Interviewer: The target is a winged helix domain-containing protein from Streptomyces: MSPRSANQSVGRMVPSLPYIDAVPVDGGLRVRLTTARAVLDVGDDTVTLSAAGSTFEFAPAAEAVLRPLVDGRTVDLAALADAAGLVLEDVAGLVQELVAGQAATVGSLL

The starting antibody Fv, numbered sequentially along each chain, is: VH: QVHLVQSGSELKKPGASVKVSCKASGYTITYYSIKWVRQAPGQGLEWMGWINANSRKPAYAQGFTGRFVFSLDTSVDTAFLEISSLKTEDTGIYYCATNDYLLNPGSLAIIKYDAVWGRGTLVTVSS VL: QSVLTQPPSASGTPGQSVNISCSGSSSNIGKRDVYWYQQLPGTAPKLLIYRNNERPSGVPDRFSGSKSDTSASLAISGLRSEDEADYYCATTESSGSPKLFGGGTKLTVL

In silico complex, binder last:
Amino acid sequence: MSPRSANQSVGRMVPSLPYIDAVPVDGGLRVRLTTARAVLDVGDDTVTLSAAGSTFEFAPAAEAVLRPLVDGRTVDLAALADAAGLVLEDVAGLVQELVAGQAATVGSLL
Amino acid sequence: QVHLVQSGSELKKPGASVKVSCKASGYTITYYSIKWVRQAPGQGLEWMGWINANSRKPAYAQGFTGRFVFSLDTSVDTAFLEISSLKTEDTGIYYCATNDYLLNPGSLAIIKYDAVWGRGTLVTVSS
Amino acid sequence: QSVLTQPPSASGTPGQSVNISCSGSSSNIGKRDVYWYQQLPGTAPKLLIYRNNERPSGVPDRFSGSKSDTSASLAISGLRSEDEADYYCATTESSGSPKLFGGGTKLTVL
């Protein structure tokens, strides 16, 4: 982790606090990145997101989920899953990693 | 538990073709990248390349750009290695491998690179 | 083409310690994480060390990895007869390139 050791990232109100331990498999849950300065590096073997002082490495299929978020959109989990051709549970799992790393915020009312 | 299940041993003559399968159990194969590794008798491990199962685009290491073809059948979550015009020097064990992902099956986050291996398929090419 | 160089063999007696070296270059080990694989006779390789010095669950702490400059080392303390195996280091040179394996080291426990 140690990206989460930075007190400055904890000092900002993060709307996803109710979900910090678990992101439910709820298609109506909305998500956006916590920063506008994310970088997505798409390789043949992996997709790497650099955001909020953290680096996340994902399977190739993650690109279709991450790209709208890196473009600054706030999107439902269901819409991300549909557009990416992924099972909703797997999208929720990916988002859970981002929330745990303080790179994404989630909420019903975003 | 996620497993890669490989097809059984093959005995072939020079000039024939062989198709080795690698079935992903507990994975949705189209999310991931499947790697192929060769081990000739008494020799070390040699990366042959991989297939990005999401885009279906293969990448081959130098020396493997000819007679070797990686492919997929996503309806059965299976990757394939086909070797055409077999030569005796193609004799060896062929492994498939993938990254270890977060504990949930189908998870996208990589925990450990190239941590999941099939048991290998022995291909013997002799006249 | 880049090569990771390992000694072809190593040996020790039960209870001793052994180090297996892996020499690379600034384009691979110097910039990329090193992985170690154990291959017991007649079996597929098993991940032993990842990200230079981390152990997967189930790998005893008598196995340790280290990296300095363009070289890596696998240390095995308290040698046991079941440690008799081939050991491979691995890394990459660049994004999108196939991984490189060292030539392997055959460890004999006398």

Designer: All structures and binding changes here are computed predictions, not measurements.

Interviewer: The first trial is heavy Y32→P. What happens?

Designer: The tyrosine rests against target A59. With proline, the antibody is predicted to bind much more weakly, and no reliable pose emerges. Proline may distort the backbone of CDR-H1.

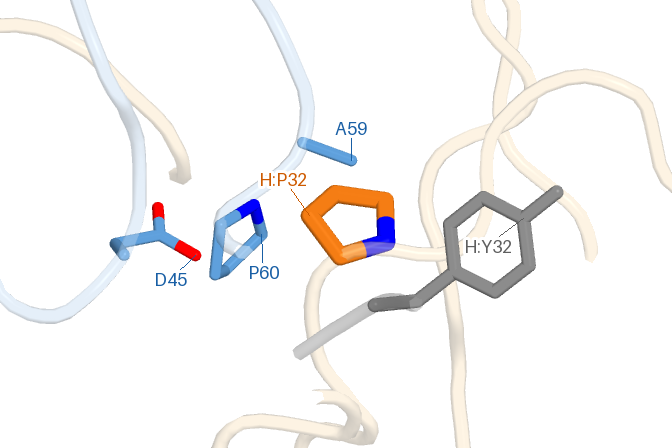
Heavy Y32→P overlaid on the earlier pose, with the old side chain gray, the new one orange, and target D45, A59 and P60 blue. The close-ups each come from a single predicted structure, whose polar contacts are dashed; the text counts only contacts that most of the models share.

Interviewer: And its neighbour, heavy Y31→W?

Designer: This tyrosine touches target A61, L86 and D90, hydrogen-bonding to D90 and the backbones of A61 and V87. The swap is expected to reduce affinity sharply. The pose is uncertain, but tryptophan is bulkier and lacks tyrosine's hydroxyl, either of which could matter.

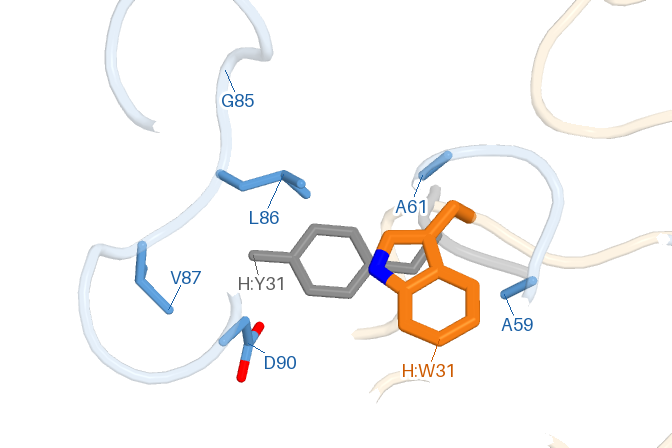
Heavy Y31→W with target A61, L86, V87 and D90.

Interviewer: What about heavy L108→I, in CDR-H3?

Designer: Leucine lies against target A59, A61 and A62, its backbone bonded to that of A59. Predicted binding is far weaker, with no dependable pose. Isoleucine is similarly hydrophobic but branches nearer the backbone, suggesting that shape matters here.

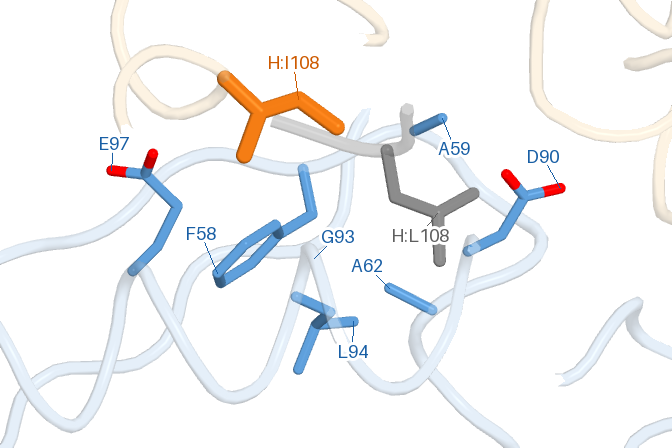
Heavy L108→I overlaid on the earlier pose, with target F58, A59 and A62.

Interviewer: How does heavy Y31→E fare?

Designer: It replaces the ring beside target A61, L86 and D90, and is expected to reduce affinity greatly. No clear pose results. Losing the ring probably hurts, and target D90 may also repel glutamate.

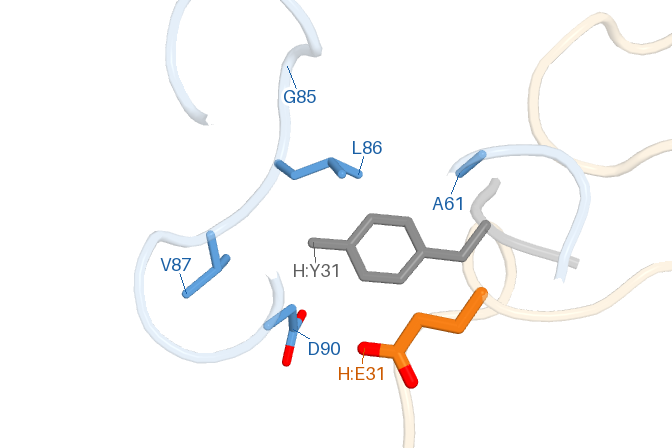
Heavy Y31→E overlaid on the earlier pose, with target A61, L86 and D90.

Interviewer: What does heavy K35→N do?

Designer: This CDR-H1 lysine forms a salt bridge with target D45. Predicted affinity is about unchanged, so the starting design remains the template, our best so far. Asparagine makes no lasting contact and the pose shifts. Heavy Y101 gains contact with target D45 and T46, perhaps offsetting the lost bridge and bonds lost by heavy Y31.

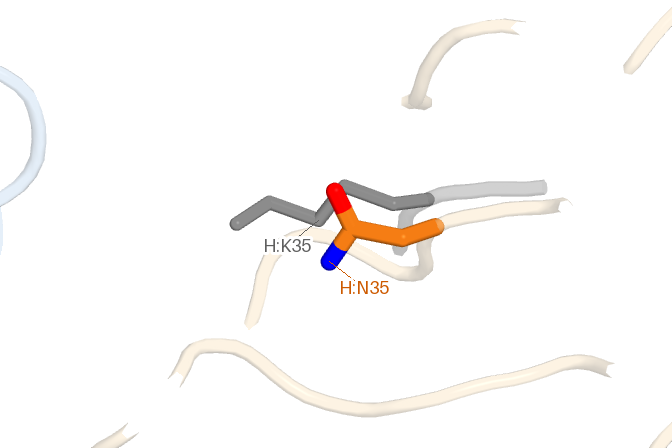
Heavy K35→N, with the old binder overlaid on the new pose.

Interviewer: And heavy Y31→T?

Designer: Again the tyrosine spanning target A61, L86 and D90 goes. This variant is predicted to bind far more weakly and cannot be placed confidently. Threonine is probably too short to cover that surface.

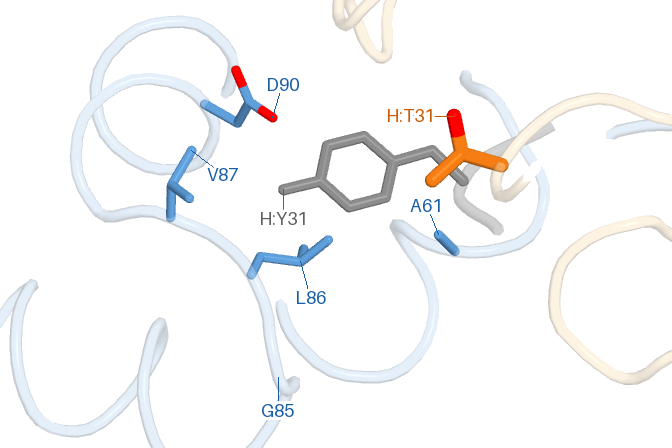
Heavy Y31→T with target A61, L86 and D90.

Interviewer: What comes of heavy I110→M?

Designer: This CDR-H3 isoleucine sits on target T46, E57 and F58, pairing its backbone with the strand at E57. Expected affinity drops steeply, and the pose is unresolved. A side chain branched near the backbone may support strand pairing better than flexible methionine.

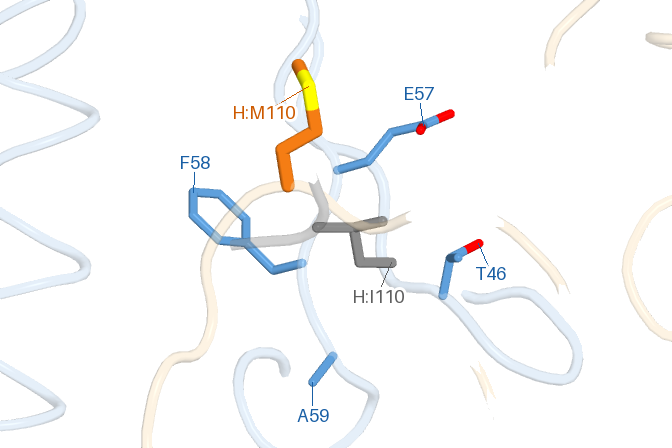
Heavy I110→M with target T46, E57 and F58.

Interviewer: What about heavy Y101→L, G106→D and I110→F together?

Designer: Heavy Y101 touches target A59, heavy G106 grazes target D90, and heavy I110 lies along the target strand. The combination is predicted to bind much more weakly, without a trustworthy pose. Aspartate near target D90 or a bulky phenylalanine could be responsible, but neither is tested alone.

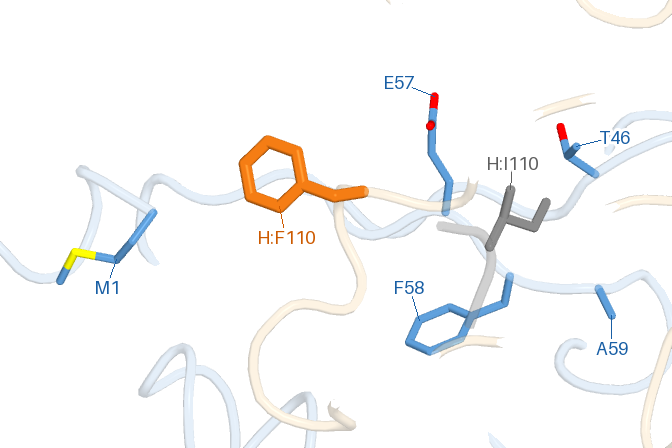
Heavy I110→F overlaid on the earlier pose, with target T46, E57 and F58.

Interviewer: And heavy Y31→M, Y32→V and I110→R?

Designer: The tyrosines cover target A59, A61, L86 and D90, and the isoleucine meets target T46, E57 and F58. These swaps are expected to reduce affinity severely, leaving no credible pose. Each position has already proved sensitive, so any could contribute.

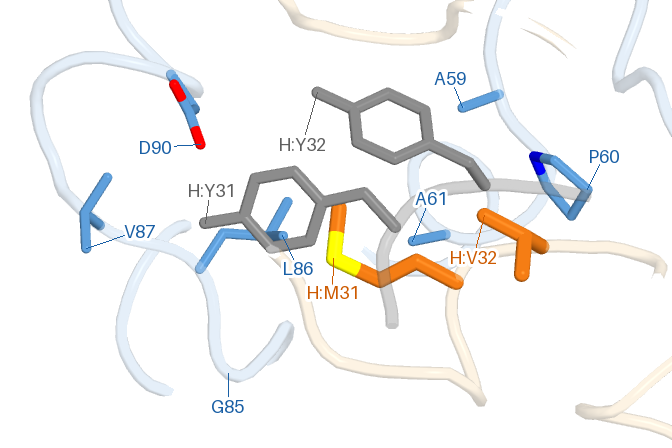
Heavy Y31→M and Y32→V with target A59, A61, L86 and D90.

Interviewer: How about heavy A115→E?

Designer: This CDR-H3 alanine has no stable contact with the target. The variant is predicted to bind more tightly and becomes the template. Glutamate makes no stable contact either, but the pose shifts: heavy S33 and K35 engage target D44 and heavy W50 meets target G43, while heavy Y32 leaves target A59. The effect seems indirect, and the contacts don't reveal its cause.

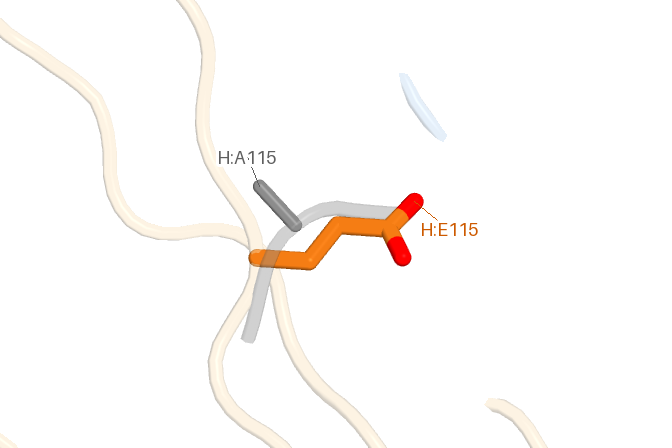
Heavy A115→E, with the old binder overlaid on the new pose.

Interviewer: On that template, what does heavy L108→R do?

Designer: Leucine here touches target A61 and A62 and keeps its backbone bond to A59. Much weaker binding is predicted. Arginine only brushes target E97, and heavy N104 loses its hydrogen bond to that residue. Since isoleucine also fares badly, this nonpolar patch seems to need leucine's particular shape.

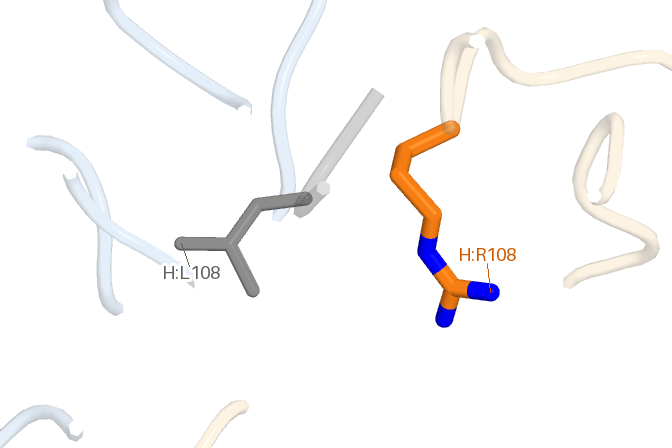
Heavy L108→R, with the old binder overlaid on the new pose.

Interviewer: And heavy N104→R?

Designer: That is the CDR-H3 asparagine hydrogen-bonded to E97, on a target helix. The swap is expected to enhance affinity and joins the template. Arginine lies against target E97 and forms a salt bridge with it, while heavy L108 regains contact with target A59. Longer reach and complementary charge likely explain the gain.

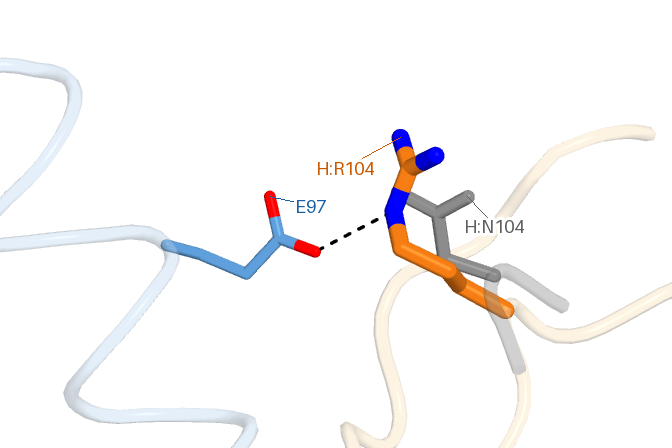
Heavy N104→R with target E97.

Interviewer: What follows from heavy S33→T, G106→T and I110→V?

Designer: Serine bonds to the backbone of target D44, glycine skims the target helix around E89, and isoleucine covers target T46 and E57 through A59. Predicted binding stays about level, so the template stands. Heavy T33 adds contact with target P60, and heavy T106 settles against target E89. Heavy V110 keeps the strand pairing but loses target A59, and heavy N52 loses its bond to target P60. Gains and losses may cancel.

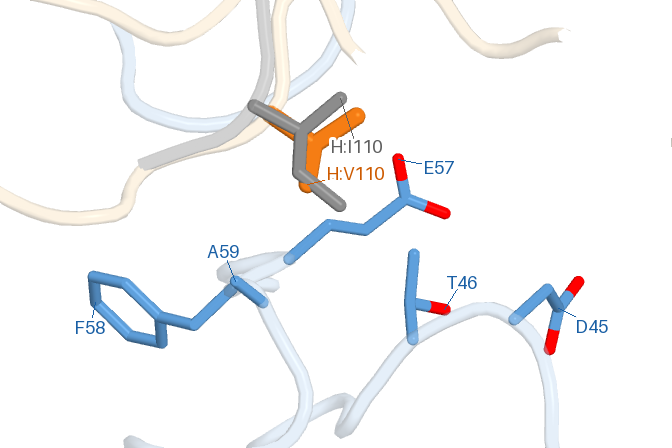
Heavy I110→V with target T46, E57, F58 and A59.

Interviewer: What about heavy Y101→L, I110→V and Y113→R?

Designer: In the template, heavy Y101 touches target D45, A59 and P60, heavy I110 lines the strand, and heavy Y113 leans on target D45. The trio is predicted to bind more tightly and is carried forward. Heavy R113 forms salt bridges with target D45 and E57 and hydrogen-bonds to T46. Heavy L101 keeps only target A59, and heavy V110 preserves the strand pairing. Charge matching plausibly helps, though no swap can be credited alone.

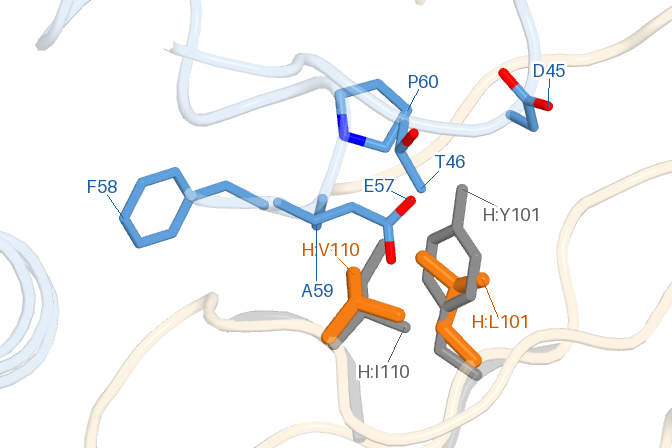
Heavy I110→V and Y101→L with target D45, T46, E57 and A59.

Interviewer: How does heavy S33→P compare?

Designer: This CDR-H1 serine now rests on target D44. Expected affinity is essentially the same, and the swap is not kept. Proline touches target D44 and P60, but heavy Y31 loses its hydrogen bonds to target A61 and D90, possibly an even trade.

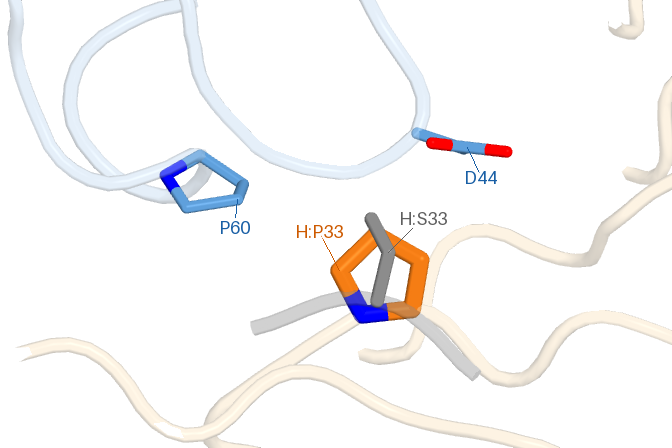
Heavy S33→P with target D44 and P60.

Interviewer: And heavy N52→P, in CDR-H2?

Designer: Asparagine hydrogen-bonds to the backbone of target P60. Proline is expected to reduce affinity greatly. It makes no persistent contact, the pose moves, and heavy Y31 loses bonds to target A61 and D90. Similar losses are tolerated in the previous trial, so the missing asparagine bond or a distorted loop seems the likelier cause.

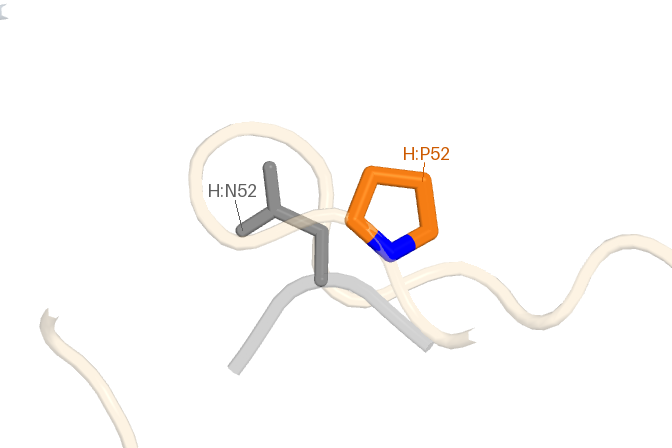
Heavy N52→P, with the old binder overlaid on the new pose.

Interviewer: Which design is best overall?

Designer: The one carrying heavy Y101→L, N104→R, I110→V, Y113→R and A115→E. It is predicted to bind far more tightly than the start, with a confidently modelled interface: VH: QVHLVQSGSELKKPGASVKVSCKASGYTITYYSIKWVRQAPGQGLEWMGWINANSRKPAYAQGFTGRFVFSLDTSVDTAFLEISSLKTEDTGIYYCATNDLLLRPGSLAVIKRDEVWGRGTLVTVSS VL: QSVLTQPPSASGTPGQSVNISCSGSSSNIGKRDVYWYQQLPGTAPKLLIYRNNERPSGVPDRFSGSKSDTSASLAISGLRSEDEADYYCATTESSGSPKLFGGGTKLTVL

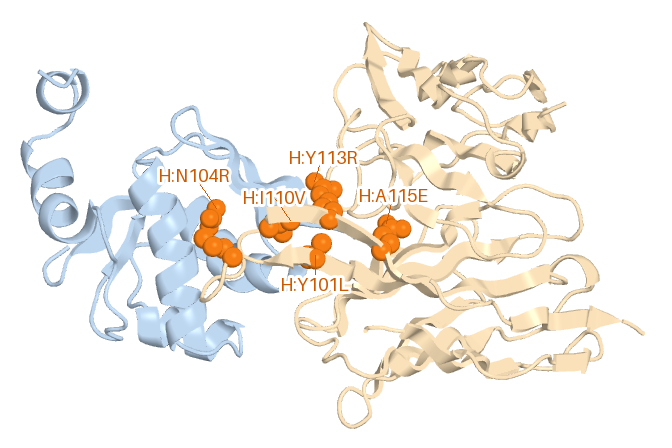
The final complex, with the target pale blue, the binder pale orange and changed side chains as orange spheres.

Interviewer: So what does this target want from a binder?

Designer: The predictions favor positive charges facing its acidic residues: heavy R104 at target E97, heavy R113 at target D45 and E57, heavy K35 and light K99 at target D44, and light R32 at target D41.

Around target E57 through A62, they favor backbone pairing and closely fitting side chains: tyrosine at heavy 31, leucine at heavy 108, isoleucine or valine at heavy 110, and a hydrogen-bonding asparagine at heavy 52. They disfavor proline at heavy 32 or 52, and even conservative-looking swaps such as heavy Y31→W, L108→I and I110→M.